A surface made largely of leucine, alanine, proline and phenylalanine poses a chemical problem: it offers plenty of nonpolar area to bury, but few polar side chains to fix a partner's orientation. Such is this mostly helical site on a putative epoxide hydrolase from Erythrobacteraceae.

Target: MRKPEDVVDAMIAACNARDIESALACFDEDVFYHNVPLEPVTGHAGVRAVLEPFLGAAQEVDWVVHKSVSNGVDCVMNERTDRFLMPKGWAEMPVMGVFEVKDGKISAWRDYFDLAAAKPLLEG

Starting nanobody: EVQLVESGGGLVQTGGSLRLSCTASGSNSNLDIMGWYRQVPGTQYELVAGIITPNFLLYEDSVKGRFTISRDNAKNTLYLQMNSLKPEDTGMYYCAGRRSGTIPQSWGQGTQVTVSS

A model of the two together, with the target as the first chain:
């Protein structure tokens, strides 16, 4: 049986590899994905529409998990820095993430962050 | 080669409105990451508003509530609706963009916005 934190770690590893298909495989078909400063999306199509361009905004992606806690059943929370390699160097976004996991798939993902930190991703 | 062409600039009174357009054409013209930048004489370019994903929009603090960025995928056109214009909004406005996974971005030639008292 896969622990909730292992499912989340696999999704993050897929993002670091910029492998959208492997990332999508970690999500439930009806997943709720919410970058909290923005409007939420649902489902694999919703996640792809947000995640794929976001991962492709940079030359490399390096999401670093600093702390992670889980209730061992269905909830994971992590503190991370989402790092994106831009021509002028690494851009870093401090993020707090909350994940709900059901039946071995992420069913909800909420990220809390300062929206202004994403400005370097526009300046390629 | 993608080409970006801005239009809609001009002279307008304080409090007025303008709508800028940026149409992408040429090969590889389906851009994902797009934005409007401006240069006030004697300064560096500054981001005015941008789109990283369809639902991930960014605005410079001084334009929030006054400017709205949007795009029309059918027309391959990015817009900037500028309301409640002020003299400090005067400058050359550039459209720039790129596809996800590509760097650097392509730039238009700019359109002048002049806001008079």
């Amino acid at each position: 049986m896969r622990k909730p934190e292992d499912v989340v770690d696999a999704m993050i590893a897929a993002c670091n590899a910029r492998d959208i298909e492997s990332a999508l495989a970690c999500f439930d078909e009806d997943v709720f994905y919410h970058n909290v400063p923005l409007e939420p999306v649902t489902g694999h199509a919703g996640v792809r529409a947000v995640l794929e361009p976001f991962l492709g905004a940079a030359q490399e992606v390096d999401w670093v998990v600093h702390k992670s806690v889980s209730n061992g059943v269905d909830c994971v929370m992590n503190e991370r820095t989402d790092r994106f390699l831009m021509p002028k160097g690494w851009a870093e976004m401090p993020v707090m993430g909350v994940f709900e996991v059901k039946d071995g798939k992420i069913s909800a993902w909420r990220d809390y962050f300062d929206l202004a930190a994403a400005k370097p991703l526009l300046e390629g | 080669e993608v080409q970006l062409v801005e239009s809609g600039g001009g002279l307008v009174q304080t409090g007025g409105s303008l709508r800028l357009s940026c149409t992408a054409s040429g090969s590889n013209s389906n851009l994902d990451i797009m934005g409007w930048y401006r240069q006030v004489p004697g300064t560096q370019y500054e981001l005015v508003a941008g789109i990283i994903t369809p639902n991930f929009l960014l605005y410079e603090d001084s334009v929030k509530g006054r400017f709205t960025i949007s795009r029309d995928n059918a027309k391959n056109t990015l817009y900037l609706q500028m309301n409640s214009l002020k003299p400090e909004d005067t400058g050359m406005y550039y459209c720039a963009g790129r596809r996800s996974g590509t760097i650097p971005q392509s730039w238009g030639q700019g359109t002048q916005v002049t806001v008079s008292s």

Every structure and outcome here is a computed prediction, with no experiment behind it. Numbering is sequential along each chain and follows no antibody scheme.

At the start, the binder's I33, L47, I52 and L58 gather around target L122, while its F56 lies against a nonpolar patch that includes target L38, F54 and L115. Binder Y37, R98, S100 and G101 hydrogen-bond to the target's backbone, and binder E60 pairs with target K119.

In round 1, with S100R in CDR3, the binder is predicted to bind the target more avidly. Arginine keeps serine's hydrogen bond to the backbone of target P53 and its contact with target G56, and now also packs against that proline. Its long aliphatic stem plausibly covers more of the helix. Elsewhere, binder Q105 reaches target E123, though binder Y37 loses its backbone bond. S100R is carried forward.

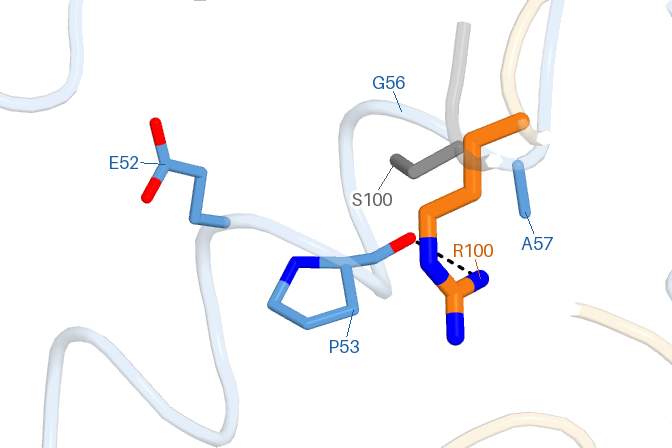
S100R beside target E52, P53, G56 and A57, with the old side chain gray, the new one orange and target residues blue. These views use one predicted model apiece and draw its polar contacts as dashes; the text counts only contacts that most of the models share.

If Q105N goes ahead in round 2, the running best is expected to be roughly matched. The shorter CDR3 amide trades packing on target E123 for a hydrogen bond to the backbone of target L122, and binder Y37 regains its bond there. The exchange appears even, and Q105 stays.

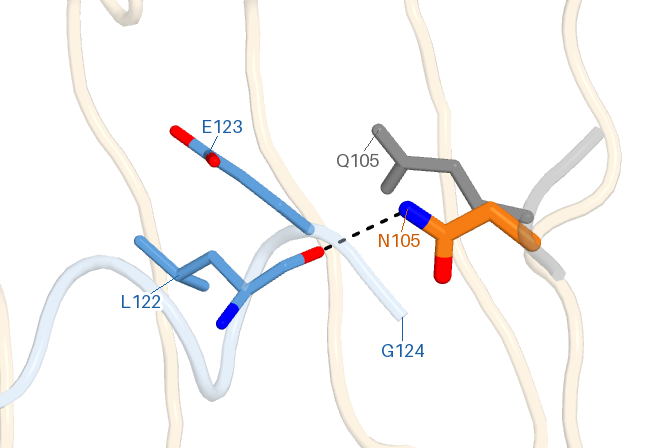
Q105N beside target L122, E123 and G124.

Relative to the running best, round 3's F56L gives an about equivalent binder in the prediction. Leucine at this CDR2 position touches target L38, F54, L115 and A118 just as phenylalanine does, so the patch seems not to require an aromatic ring. The edit is not kept.

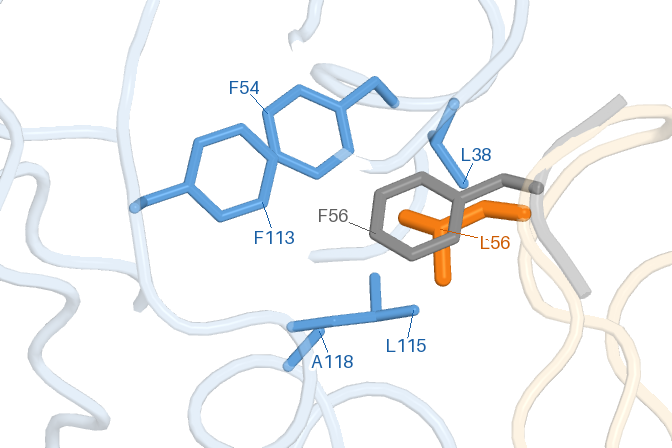
F56L with target L38, F54, F113, L115 and A118.

With I51L in round 4, predicted binding is far weaker, and no reliable complex emerges. This CDR2 isoleucine only grazes target L122, so its contacts do not explain the loss. Moving the side-chain branch may disturb the nanobody's own packing.

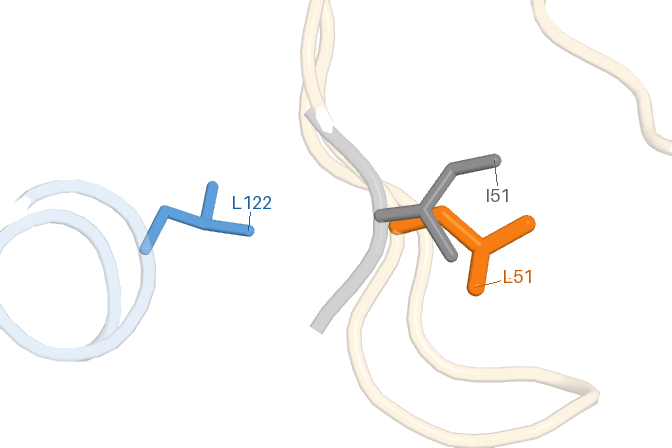
I51L near target L122.

If round 5 applies R98Y, the running best is predicted to remain much the better binder, with the variant's placement uncertain. The CDR3 arginine hydrogen-bonds to the backbone of target A57, L121 and L122. A guanidinium group can donate to several carbonyls at once, which tyrosine's single hydroxyl probably cannot replace.

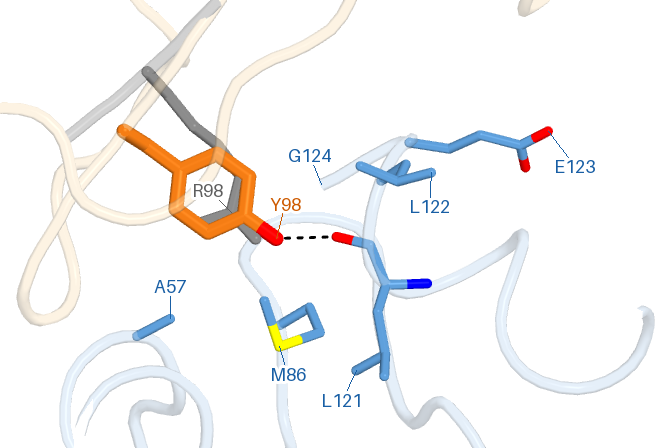
R98Y among target A57, M86, L121, L122, E123 and G124.

Against the running best, G50Y in round 6 makes a much poorer predicted binder, with no dependable pose. The glycine, at the base of CDR2, makes only glancing contact with target L122. A ring here likely crowds that leucine or the binder residues around it.

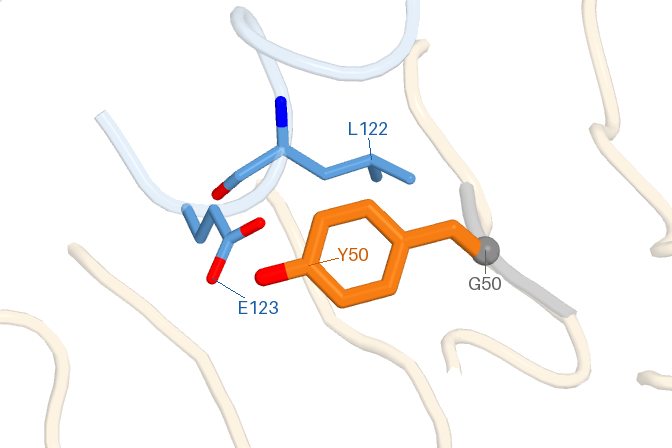
G50Y laid onto the earlier design's pose, near target L122 and E123.

With I52Y in round 7, the binder is expected to hold the target far less well, and its orientation becomes doubtful. The CDR2 isoleucine packs against target A118 and L122. That nonpolar space may be too tight for a rigid aromatic ring.

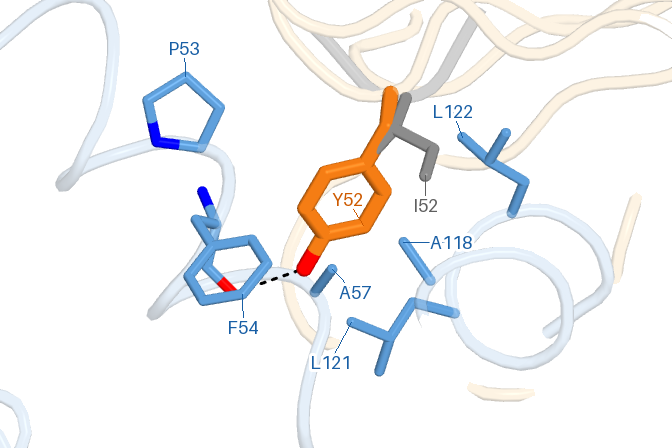
I52Y among target P53, F54, A57, A118, L121 and L122.

Should round 8 adopt F56T, the running best is predicted to stay far ahead, as the variant finds no convincing fit. Threonine is short, branched near the backbone and partly polar. It probably cannot cover target L38, F54, L115 and A118 as phenylalanine and leucine both do.

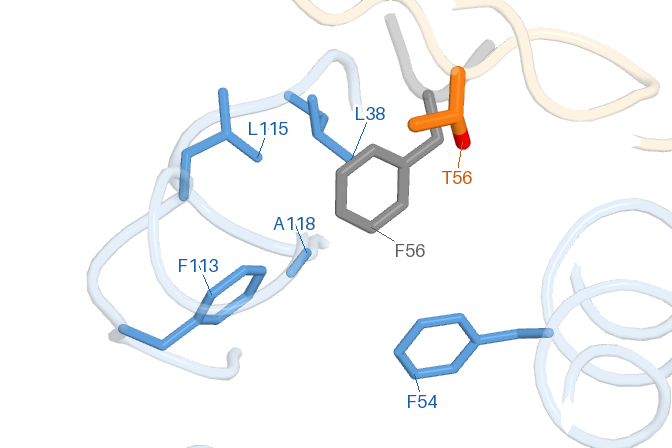
F56T laid onto the earlier design's pose, with target L38, F54, F113, L115 and A118.

Relative to the running best, I103G in round 9 leaves predicted binding about the same. The CDR3 isoleucine rests on target Q59 and P87, whereas glycine merely brushes the proline. Binder L58 also loses contact with target L122, and binder E60 its salt bridge to target K119. These contacts appear dispensable here, but the running best still carries only S100R.

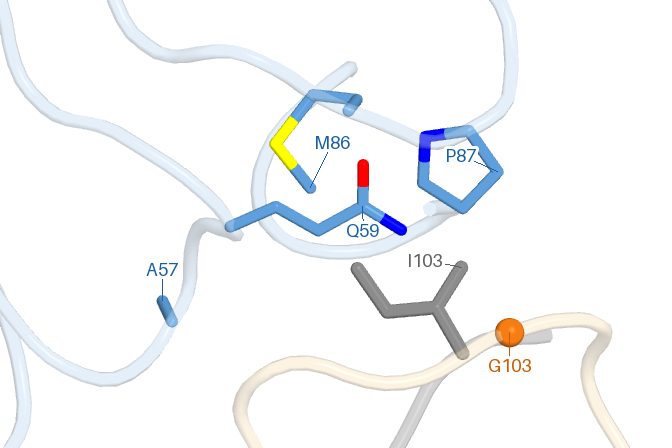
I103G beside target A57, Q59, M86 and P87.

With I52L, F56L, I103L and Q105N together in round 10, the binder is predicted to bind more tightly. Binder L52 gives up target A118 for F54 and L121 while keeping L122. Binder L56 retains target L38, F54 and L115, and binder L103 adds target A58 and G124 to its contacts. Binder N105 and Y37 both bond to the backbone of target L122. F56L and Q105N were each neutral alone, so the gain may come from the other two leucines or from the combination. All four edits are carried forward.

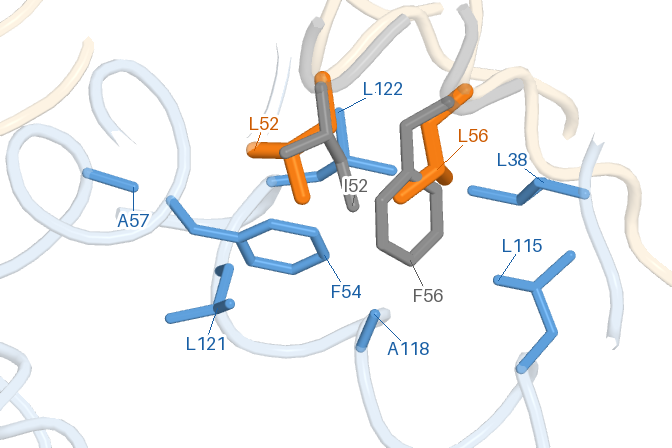
I52L and F56L with target L38, F54, A57, L115, A118, L121 and L122.

If round 11 introduces L56V, R100Y, L103G and N105Y, the running best is expected to bind far better than the variant, which cannot be placed with confidence. The edits shorten the binder's reach toward target L38 and L115, replace the arginine lying along target E52, P53 and G56, strip the side chain from target P87 and remove the amide bonded to target L122. Glycine at 103 was tolerated earlier, but no single edit can be blamed.

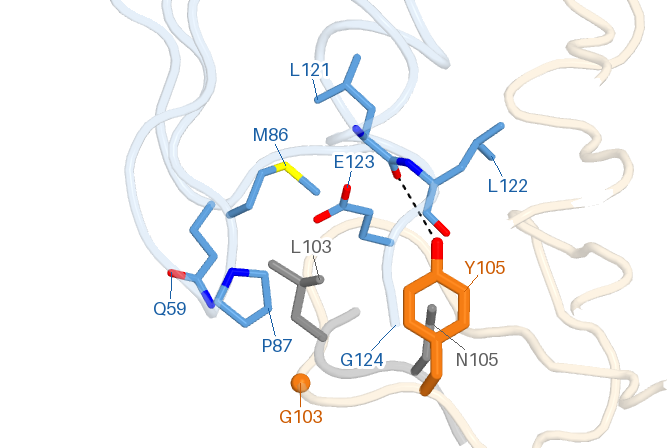
N105Y and L103G near target Q59, M86, P87, L121, L122, E123 and G124.

Compared with the running best, L52F in round 12 yields a far poorer binder by prediction, and no trustworthy complex. The leucine fits among target F54, L121 and L122. Phenylalanine fares like the earlier tyrosine without having a hydroxyl, which points to ring size or shape as the trouble.

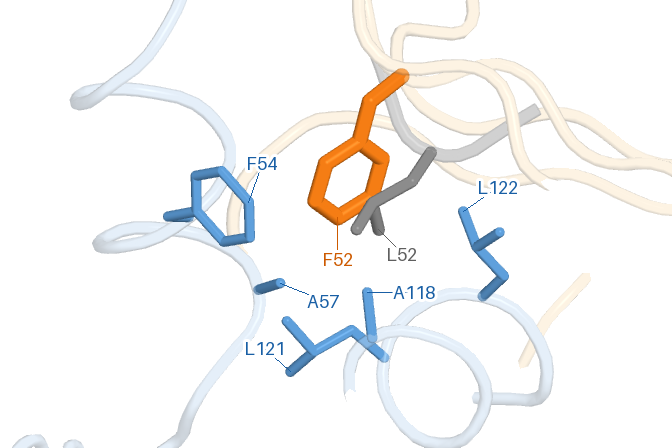
L52F among target F54, A57, A118, L121 and L122.

With I33Y, M34V, G50V and T53I in round 13, modelled binding falls sharply and the pose is unresolved. In CDR1, I33 packs on target A57 and L122, and M34 scarcely meets L122. In CDR2, G50 skims the same leucine and T53 rests on target P53. Three of the edits add bulk, so crowding is plausible, but their effects cannot be separated.

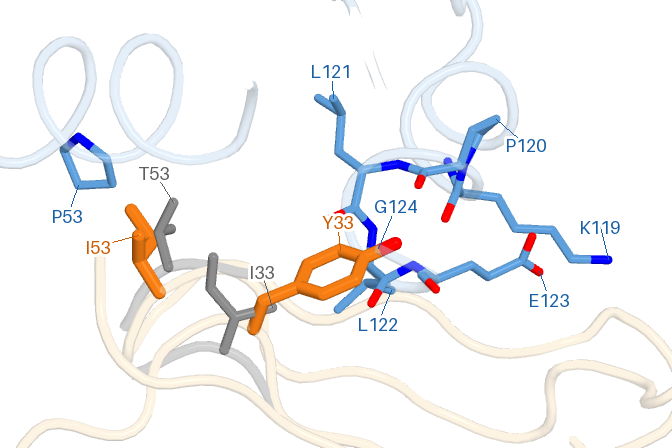
I33Y and T53I laid onto the earlier design's pose, with target P53 and K119 through G124.

If T53G goes ahead in round 14, the running best is predicted to be outperformed by a wide margin. Glycine gives up nearly all of threonine's contact with target P53, but binder D32 and L52 now pack on that proline, and binder P54 reaches target A49. Some packing is lost, including binder L52 on target L122. Removing the side chain, or freeing the backbone, probably lets the neighboring residues settle against the helix. T53G is carried forward.

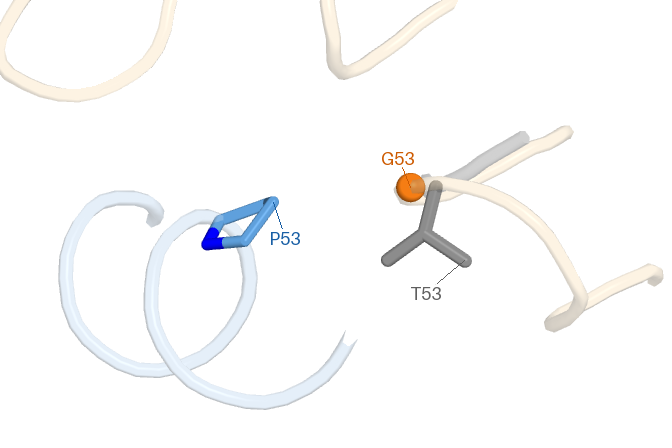
T53G beside target P53.

Relative to the running best, round 15's I33L makes a poorer predicted binder. Leucine keeps target L122 but loses target A57, which binder L52 picks up. Binder R98 loses its bond to the backbone of target L122, and binder L47 and L56 each shed a contact. Isoleucine's shape seems better suited to bridging the two helices, and it stays.

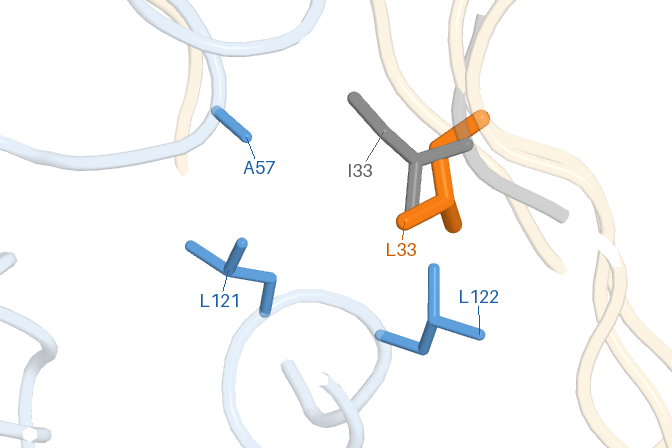
I33L with target A57, L121 and L122.

With G50V alone in round 16, the binder is expected to bind far more weakly, with no credible pose. Glycine hardly touches target L122, yet valine fares as badly as tyrosine. The position apparently has little room for a side chain, or needs glycine's backbone freedom.

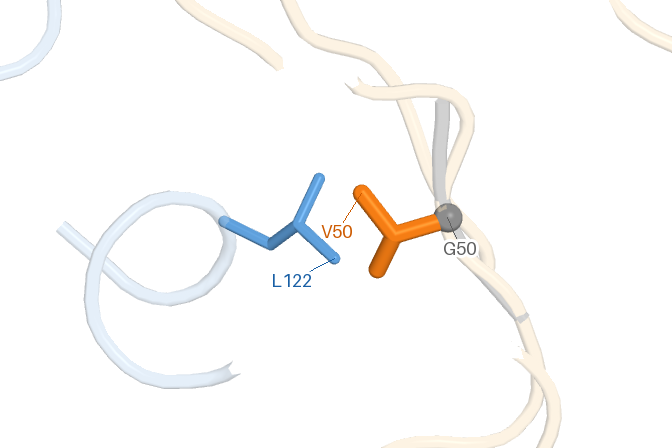
G50V laid onto the earlier design's pose, near target L122.

The best design overall is that of round 14, carrying I52L, T53G, F56L, S100R, I103L and Q105N. It is predicted to bind far better than the start, and its modelled interface is confident.

Final nanobody: EVQLVESGGGLVQTGGSLRLSCTASGSNSNLDIMGWYRQVPGTQYELVAGILGPNLLLYEDSVKGRFTISRDNAKNTLYLQMNSLKPEDTGMYYCAGRRRGTLPNSWGQGTQVTVSS

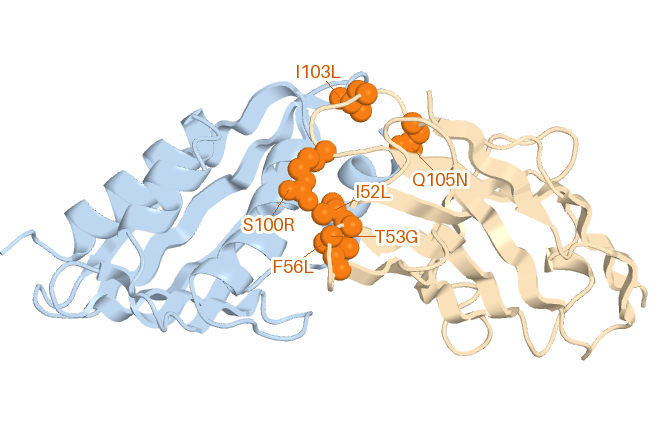
The whole final complex, with the target pale blue, the binder pale orange and the side chains that differ from the start as orange spheres.

For this target, the predictions favor aliphatic packing around its L121 and L122, held in register by hydrogen bonds to its backbone. On the binder, that means isoleucine at 33, leucines at 47, 52 and 58, and above all arginine at 98, with Y37, G101 and N105 supplying further backbone bonds. Position 56 needs a sizeable nonpolar side chain, leucine or phenylalanine, against target L38 and L115. Along the helix bearing target P53, the predictions favor glycine at binder 53 and arginine at binder 100, which in the final model also forms a salt bridge with target E52. Binder positions 103 and 105 look more forgiving. The changes to avoid are aromatics at 52, tyrosine at 98, threonine at 56, added bulk at G50, and even the seemingly mild swap of isoleucine for leucine at 33 or 51.